Designing a minibinder against a Veillonella helix-turn-helix protein

The target is a helix-turn-helix domain-containing protein from Veillonella.

Target sequence: MMLIEKKVLYVAEAASLLGCCAQVVYQLIEAGKLQAYKEEGRKCWRIPAEALDLYIKNCQDSFLAK

Starting binder sequence: SEEILAEMIRLMRELARVLGGFRRAYRRAYRDLIRALRRARRGGRKRLRIRFNRFVFSIMNAAERNGASPEFVEEIKKYLRRFLKLLEKLEEED

Predicted starting complex, target first:
Amino acid sequence: MMLIEKKVLYVAEAASLLGCCAQVVYQLIEAGKLQAYKEEGRKCWRIPAEALDLYIKNCQDSFLAK
Amino acid sequence: SEEILAEMIRLMRELARVLGGFRRAYRRAYRDLIRALRRARRGGRKRLRIRFNRFVFSIMNAAERNGASPEFVEEIKKYLRRFLKLLEKLEEED
């Protein structure tokens, strides 16, 4: 089940959905908490919607526990 | 199941009233969730869980950014947990 209708997102779009700045998104990617990739010949990260959905679900589970 | 969806809509409207101070931060996520609930009444339920997850995340971030009191956050969580229980019941019916 996809969290958002777009299949792949740029960092700015992911940051907007997460309610954080782009730097936080970069940190999540570096820490392995948010899966992302760069397409050949491109400078920017691409974030699959499934990866974003998984990260959000994990945060939600923690927030709503108890 | 129409009764479950009606209660879910009522819960979200009441929560929106409680959240008046965070409206801008969660407005799109709230609107998308309400639209998904209305569509689900006509049979389209695929996006309901996704919209709920995004709505919860938007509220988490808004509460943190605005320094919401622990008591206010806990009140919000009570509404969200009730909604989640209804969502699980609805998903089990399908």
């Amino acid at each position: 089940m996809m969290l958002i209708e777009k299949k792949v997102l740029y960092v700015a779009e992911a940051a907007s959905l997460l309610g954080c700045c782009a730097q936080v998104v970069y940190q999540l990617i570096e820490a392995g908490k948010l899966q992302a990739y760069k397409e050949e010949g491109r400078k920017c990260w691409r974030i699959p919607a499934e990866a974003l959905d998984l990260y959000i679900k994990n945060c939600q589970d923690s927030f709503l526990a108890k | 199941s129409e009764e479950i969806l009606a209660e879910m809509i009522r819960l979200m409207r009441e929560l929106a009233r409680v959240l008046g101070g965070f409206r801008r931060a969660y407005r799109r996520a709230y609107r998308d969730l309400i639209r998904a609930l209305r569509r689900a009444r006509r049979g389209g339920r695929k996006r309901l869980r996704i919209r709920f997850n995004r709505f919860v995340f938007s509220i988490m971030n808004a509460a943190e950014r605005n320094g919401a009191s622990p008591e206010f956050v806990e009140e919000i969580k009570k509404y969200l947990r009730r909604f989640l229980k209804l969502l699980e019941k609805l998903e089990e019916e399908d």

All structures and effects on binding described here are computed rather than measured, so they may be mistaken.

1. What happens when the starting binder takes I50V, M60L and R65Y in helix 3, along with L80K in helix 4? Prediction: These changes are predicted to weaken binding. Neither the starting design nor this candidate can be placed reliably on the target, so contacts cannot explain the difference. The starting design remains the best design so far.

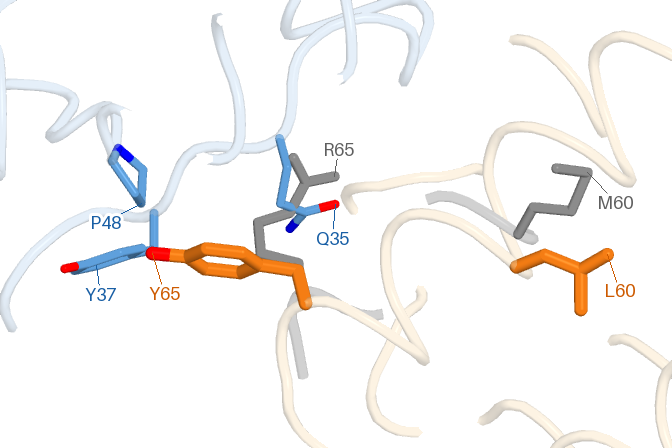
R65Y and M60L near target Q35, Y37 and P48, with the old binder laid onto the new pose, old side chains in gray, new ones in orange and target residues in blue. These views use one predicted model apiece and draw its polar contacts as dashes; the text counts only contacts that most of the models share.

2. How does the starting design respond to A36E in helix 2 and R54Y in helix 3? Prediction: Binding is predicted to stay about the same. Binder Y54 rests against target I56, a reasonable partner for an aromatic ring, while binder E36 finds no lasting contact. The tyrosine's contact brings no clear overall gain, and neither change is kept.

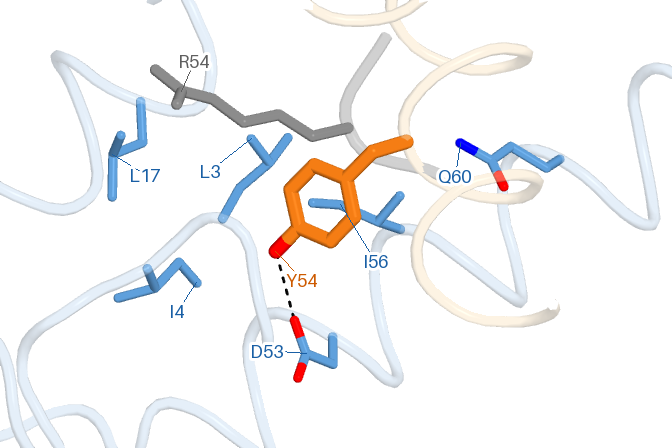
R54Y with target L17, D53, I56 and Q60.

3. What follows from making R51A, N53A, S58K and M60A together in helix 3? Prediction: This set is predicted to strengthen binding. The binder now takes a defined position, with its A60 against target F63. Binder A53 grazes target I56 and Q60, binder K58 brushes target L18 and G19, and binder A51 has no consistent partner. Trimming side chains to alanine may let the helix approach more closely, although no single change can be credited. All four are carried forward.

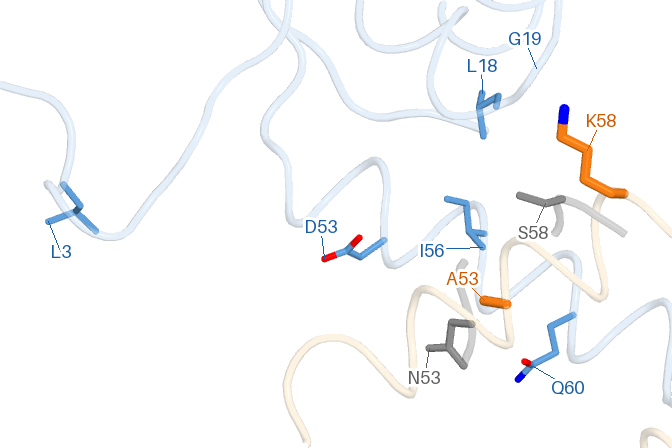
N53A and S58K with target L18, G19, I56 and Q60.

4. How does the best design so far fare with R54P and F57Y in helix 3, plus K77L and L84M in helix 4? Prediction: The combination is predicted to weaken binding greatly. Beforehand, binder R54 lies against target L17, and binder F57 against target L18, Y55 and C59. Binder K77 hydrogen-bonds to the backbone of target F63, while binder L84 just reaches target L64. Afterward, the binder has no reliable placement. Proline tends to disrupt helices, and a leucine side chain cannot replace lysine's hydrogen bond, so either could contribute. The candidate is dropped.

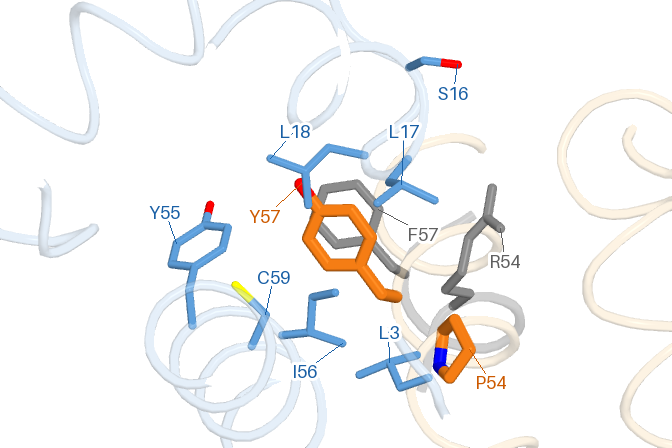
F57Y and R54P with target L17, L18, Y55 and C59.

5. What is the effect of pairing I50K with R54Y in helix 3? Prediction: The pair is predicted to strengthen binding greatly. Where binder I50 only skims target D53, K50 lies against it and forms a salt bridge, matching a positive side chain to a negative one. Binder Y54 trades the arginine's packing against target L17 for a hydrogen bond to that residue's backbone. R54Y brings no evident gain in candidate 2, which hints that the lysine matters, but the surrounding sequence differs there. Both changes join the best design so far.

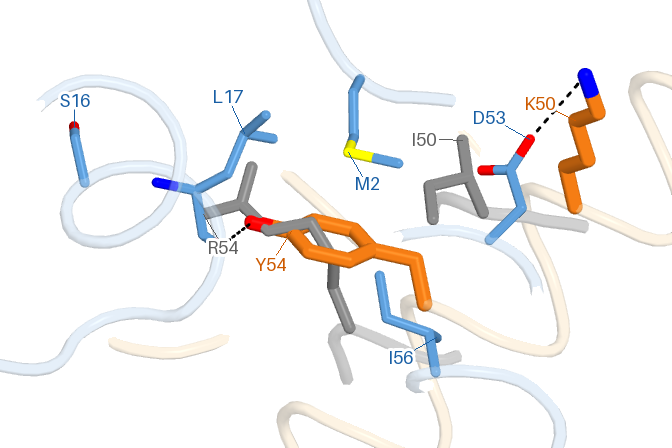
R54Y and I50K with target M2, L17, D53 and I56.

6. What do F52V and K58A in helix 3 do alongside E74Q and R81I in helix 4? Prediction: They are predicted to weaken binding sharply. Binder F52 covers target Q60 and L64, contacts the smaller valine loses. Binder I81 gives up the arginine's hydrogen bond to the backbone of target L64 and most of its packing. Binder A58 loses light contacts, while Q74 just reaches target K66. Elsewhere, binder Y54 gains packing but loses its bond to target L17. The losses seem to outweigh the gains, and nothing is kept.

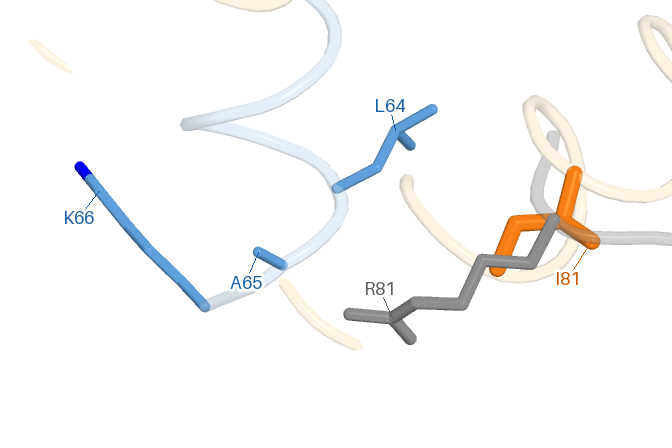
R81I with target L64, A65 and K66.

7. Where do A53L and F57Y in helix 3, with V73L and L80M in helix 4, leave the design? Prediction: Binding is predicted to weaken substantially. Locally, the contacts look richer: binder L53 presses on target K57 and Q60, binder Y57 adds a hydrogen bond to target Y55, and binder L73 and M80 both meet target F63. However, binder F52 and R81 stop packing against target L64, and binder Y54 loses its bond to target L17. Added bulk may shift the binder away from these existing contacts. The candidate is set aside.

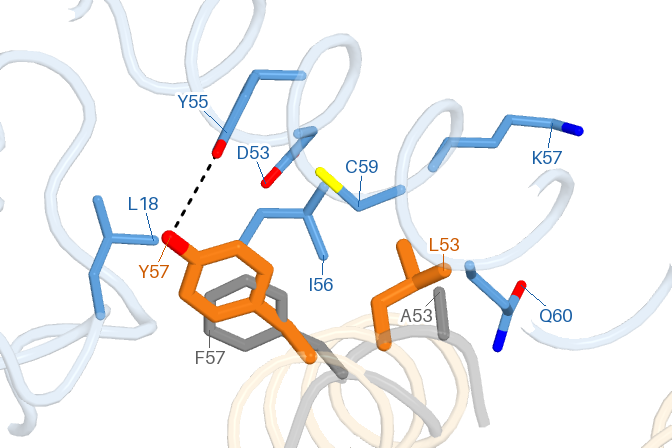
F57Y and A53L with target L18, Y55, I56, K57, C59 and Q60.

8. What does A53V, in helix 3, do on its own? Prediction: This single change is predicted to weaken binding greatly. Alanine only grazes target I56, K57 and Q60, whereas valine sits firmly against them. At the same time, packing is lost between binder K50 and target D53, and between binder F52 and target Q60. The likely reading is that there is little room here, so a larger side chain makes its own contacts at its neighbors' expense. Binder A53 stays.

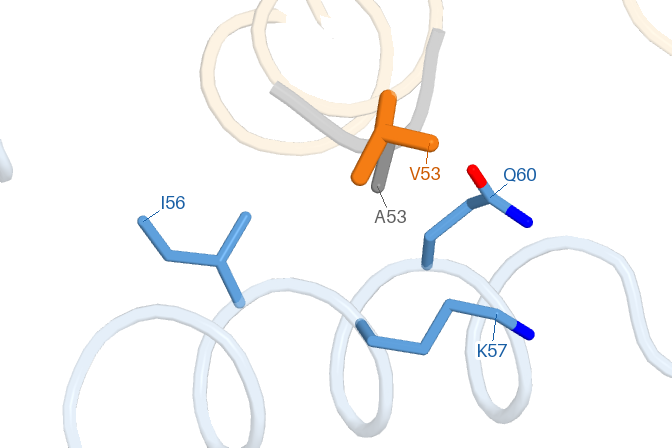
A53V with target I56, K57 and Q60.

9. How does a candidate with D32M in helix 2, A53P and R65W in helix 3, and R81L in helix 4 compare? Prediction: Its changes are predicted to weaken binding. Binder M32 gains contact with target M1 and M2, and binder P53 leans on target K57 and Q60. Binder W65 loses a light touch on target G19. Binder L81 still meets target L64 but cannot hydrogen-bond through its side chain, and binder F52 no longer packs there. The missing bond and a proline within a helix are both plausible costs. None of the changes is retained.

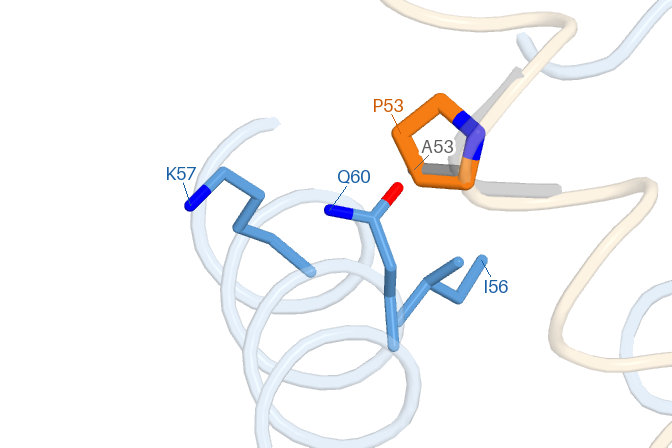
A53P with target I56, K57 and Q60.

10. What comes of N61Q alone, in helix 3? Prediction: The change is predicted to strengthen binding. Binder N61 only just reaches target L18, while Q61 forms a hydrogen bond to its backbone. Glutamine carries the same amide as asparagine on a side chain one carbon longer, which probably supplies the needed reach. This candidate becomes the best design so far.

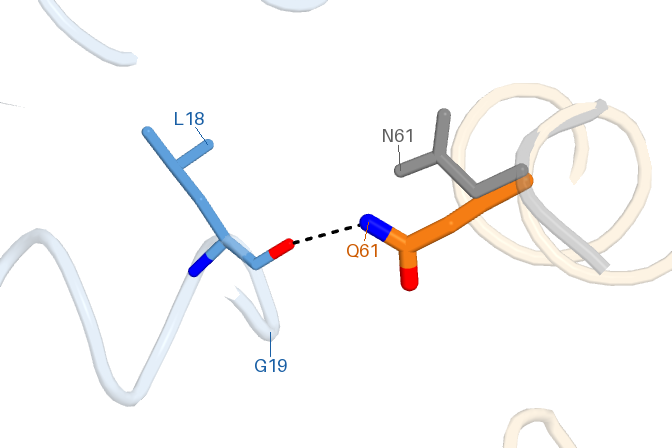
N61Q with target L18 and G19.

11. What if helix 3 takes K50I, A53N, K58S and A60M? Prediction: Together, these returns to the starting residues are predicted to weaken binding severely. Binder I50 cannot keep the salt bridge to target D53, and binder S58 loses light contact with target L18 and G19. Binder N53 grazes the same residues as alanine. Binder M60 reaches target C59 as well as F63, but binder R81 loses its packing against target L64. The broken charge pair is a likely contributor, though it is not tested alone. The best design so far stands.

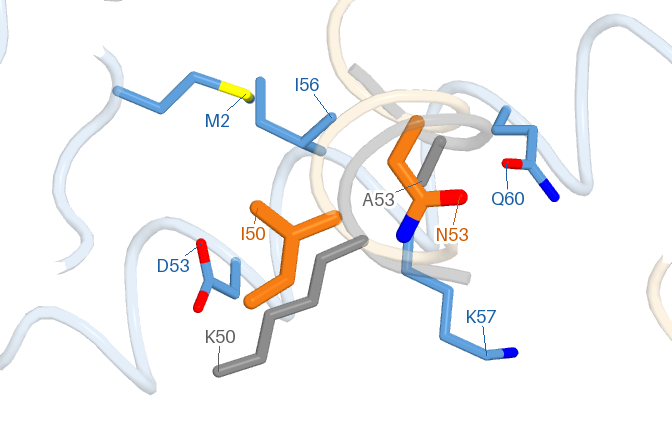
K50I and A53N with target D53, I56, K57 and Q60.

12. What results from K50Y, A51V and A53R in helix 3, combined with K77Y in helix 4? Prediction: Binding is predicted to weaken greatly. The candidate has no dependable position on the target, so only the old contacts offer clues. The changes remove the binder lysines that pair with target D53 and bond to the backbone of target F63. They also enlarge binder A51, near target M2, and put a long, positive arginine beside target K57. Any of these could hurt, and all are discarded.

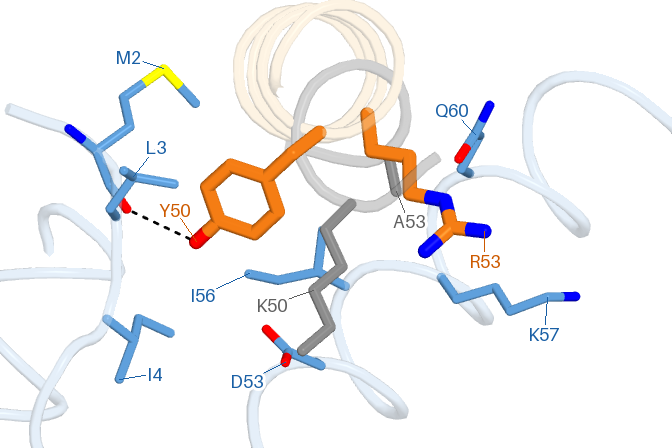
K50Y and A53R with target D53, I56, K57 and Q60.

13. How does P70E, in helix 4, affect the design? Prediction: It is predicted to leave binding essentially unchanged. Neither proline nor glutamate holds a contact with the target from this position, which appears to lie outside the interface. Binder Y54 picks up packing against target L17 without a clear benefit. The design keeps P70.

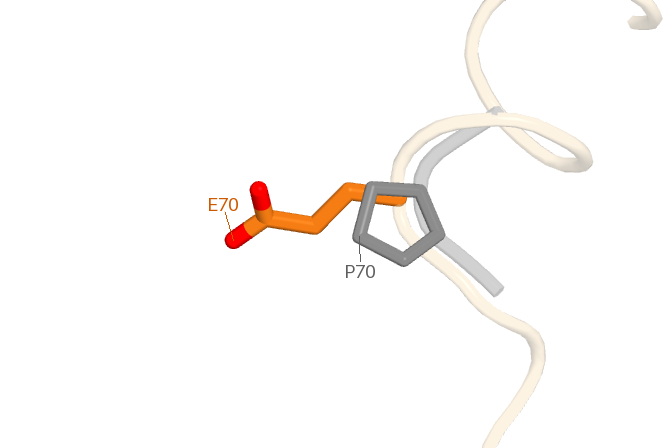
P70E, with no target residue close enough to be drawn.

14. What happens with A53L as the only change, in helix 3? Prediction: Leucine here is predicted to weaken binding sharply. It presses against target K57 and Q60, which alanine only brushes, and binder R28 gains contact with target M1. Yet binder K50 loses its packing against target D53, as does binder F52 against target L64. As with valine, extra bulk seems to unsettle the neighboring contacts, which may also account for part of the result for candidate 7. Alanine is retained.

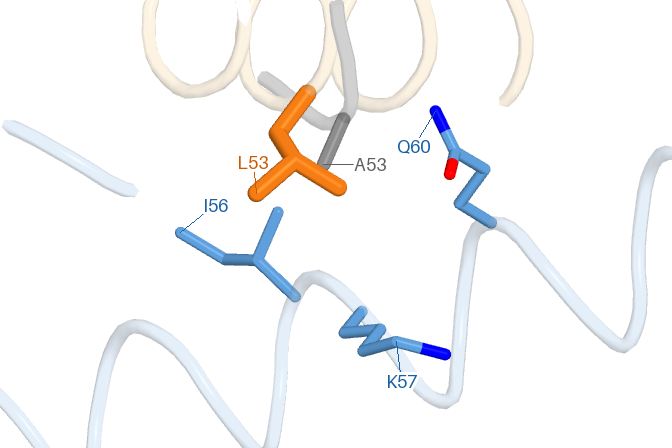
A53L with target I56, K57 and Q60.

15. What is the outcome of G20R in a loop, A36E in helix 2, and R45Y and A63L in helix 3? Prediction: The group is predicted to strengthen binding. Binder positions 20, 36 and 45 have no stable target contact before or after, and binder L63 gains only a light touch on target F63. A close approach of like charges, binder R49 and target K57, disappears, but so does some packing by binder F52 and F57. The contacts do not clearly explain the gain. All four changes are carried forward.

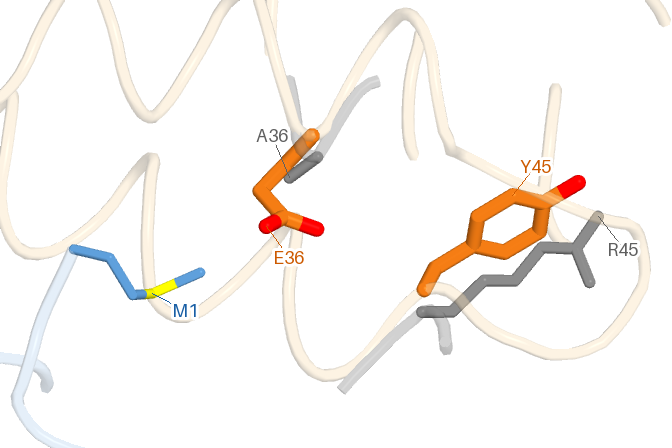
A36E and R45Y with target M1.

16. How do F52N and Y54I, both in helix 3, play out? Prediction: The two are predicted to weaken binding. Binder N52 only skims target Q60, where phenylalanine makes solid contact. Binder I54 keeps contact with target M2 and adds target I56, but has no hydroxyl to bond to the backbone of target L17. Binder K50 also loses packing against target D53. Both aromatic residues may be useful, though this pair cannot separate their roles, and both stay in place.

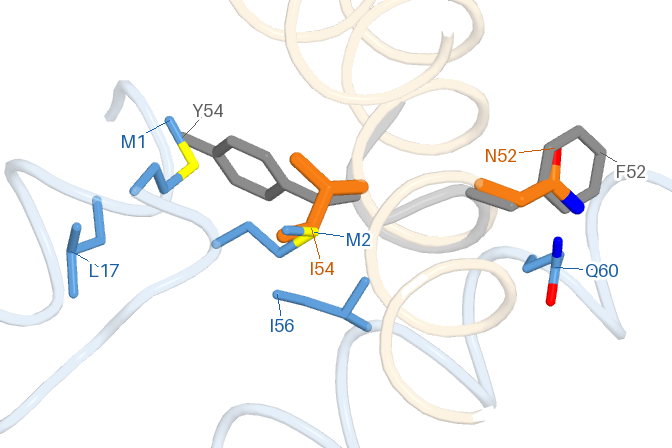
Y54I and F52N with target M2, L17, I56 and Q60.

17. What follows from R47V and F57I in helix 3, together with L80T and R81V in helix 4? Prediction: These changes are predicted to weaken binding greatly. Binder I57 meets target I56 and C59 but loses the phenylalanine's contact with target L18. Binder T80 and V81 scarcely reach target L64, and the arginine's backbone bond there is gone, as are the bonds from binder Y54 and R65 to target L17 and G19. New contacts form around target I4 and E5, including packing by binder V47, but apparently do not compensate. The candidate is dropped.

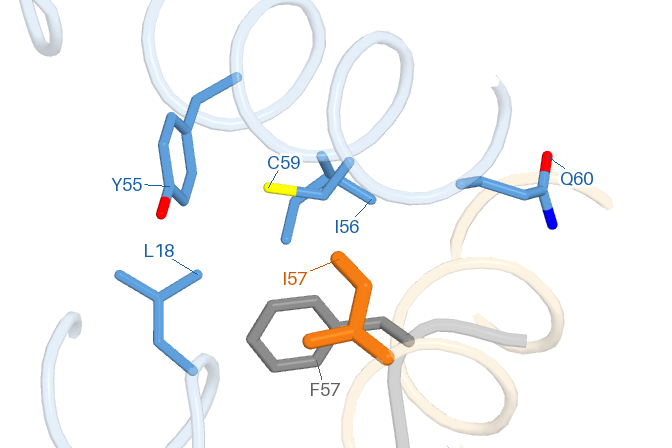
F57I with target L18, Y55, I56 and C59.

18. What do E36D in helix 2 and A60Q in helix 3 do together? Prediction: Binding is predicted to remain much as it is. Binder position 36 still has no regular partner, and the new glutamine rests on target F63 just as alanine does. Binder F57 regains contact with target I56. Binder position 60 therefore seems able to accept a longer side chain, though with no clear gain, and neither change is adopted.

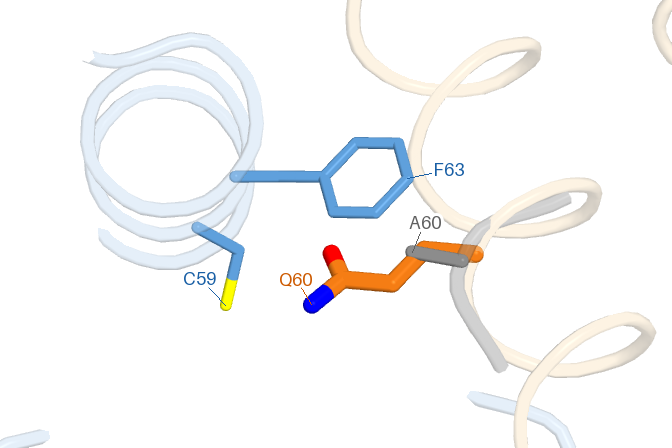
A60Q with target C59 and F63.

The best design overall is candidate 15, which is predicted to bind far more strongly than the starting design and has a confidently modelled interface. It accumulates R51A, N53A, S58K and M60A, then I50K and R54Y, then N61Q, and finally G20R, A36E, R45Y and A63L.

Final binder sequence: SEEILAEMIRLMRELARVLRGFRRAYRRAYRDLIRELRRARRGGYKRLRKAFAYFVFKIAQALERNGASPEFVEEIKKYLRRFLKLLEKLEEED

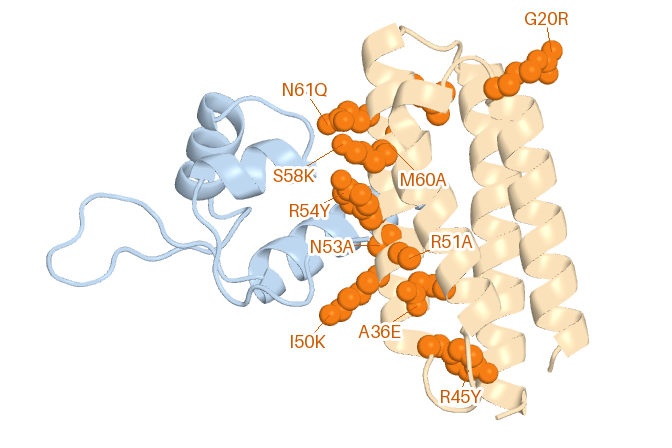
The whole final complex, with the target in pale blue, the binder in pale orange and the side chains that differ from the start as orange spheres.

Against this target, the predictions favor an interface carried by binder helices 3 and 4. For packing, they favor aromatic F52 against target Q60, aromatic F57 against target L18 and C59, and nonpolar V56, A60, V73 and L80 around target F63 and L64. They also favor a positive side chain at binder position 50, opposite target D53, and long side chains that hydrogen-bond to the target's backbone: binder Y54, Q61, R65, K77 and R81 reach target L17, L18, G19, F63 and L64, respectively. Of these, only Q61 is supported by a change made alone; the rest are inferred from contacts and grouped changes.

The clearest thing to avoid is bulk at binder position 53, where the predictions strongly prefer alanine to valine or leucine. They also disfavor candidates that put proline in helix 3 or replace binder K50, Y54, K77 or R81 with nonpolar side chains. Added contacts are no guarantee of stronger predicted binding, particularly when they come at the cost of the contact with target D53 or the hydrogen bonds to the target's backbone.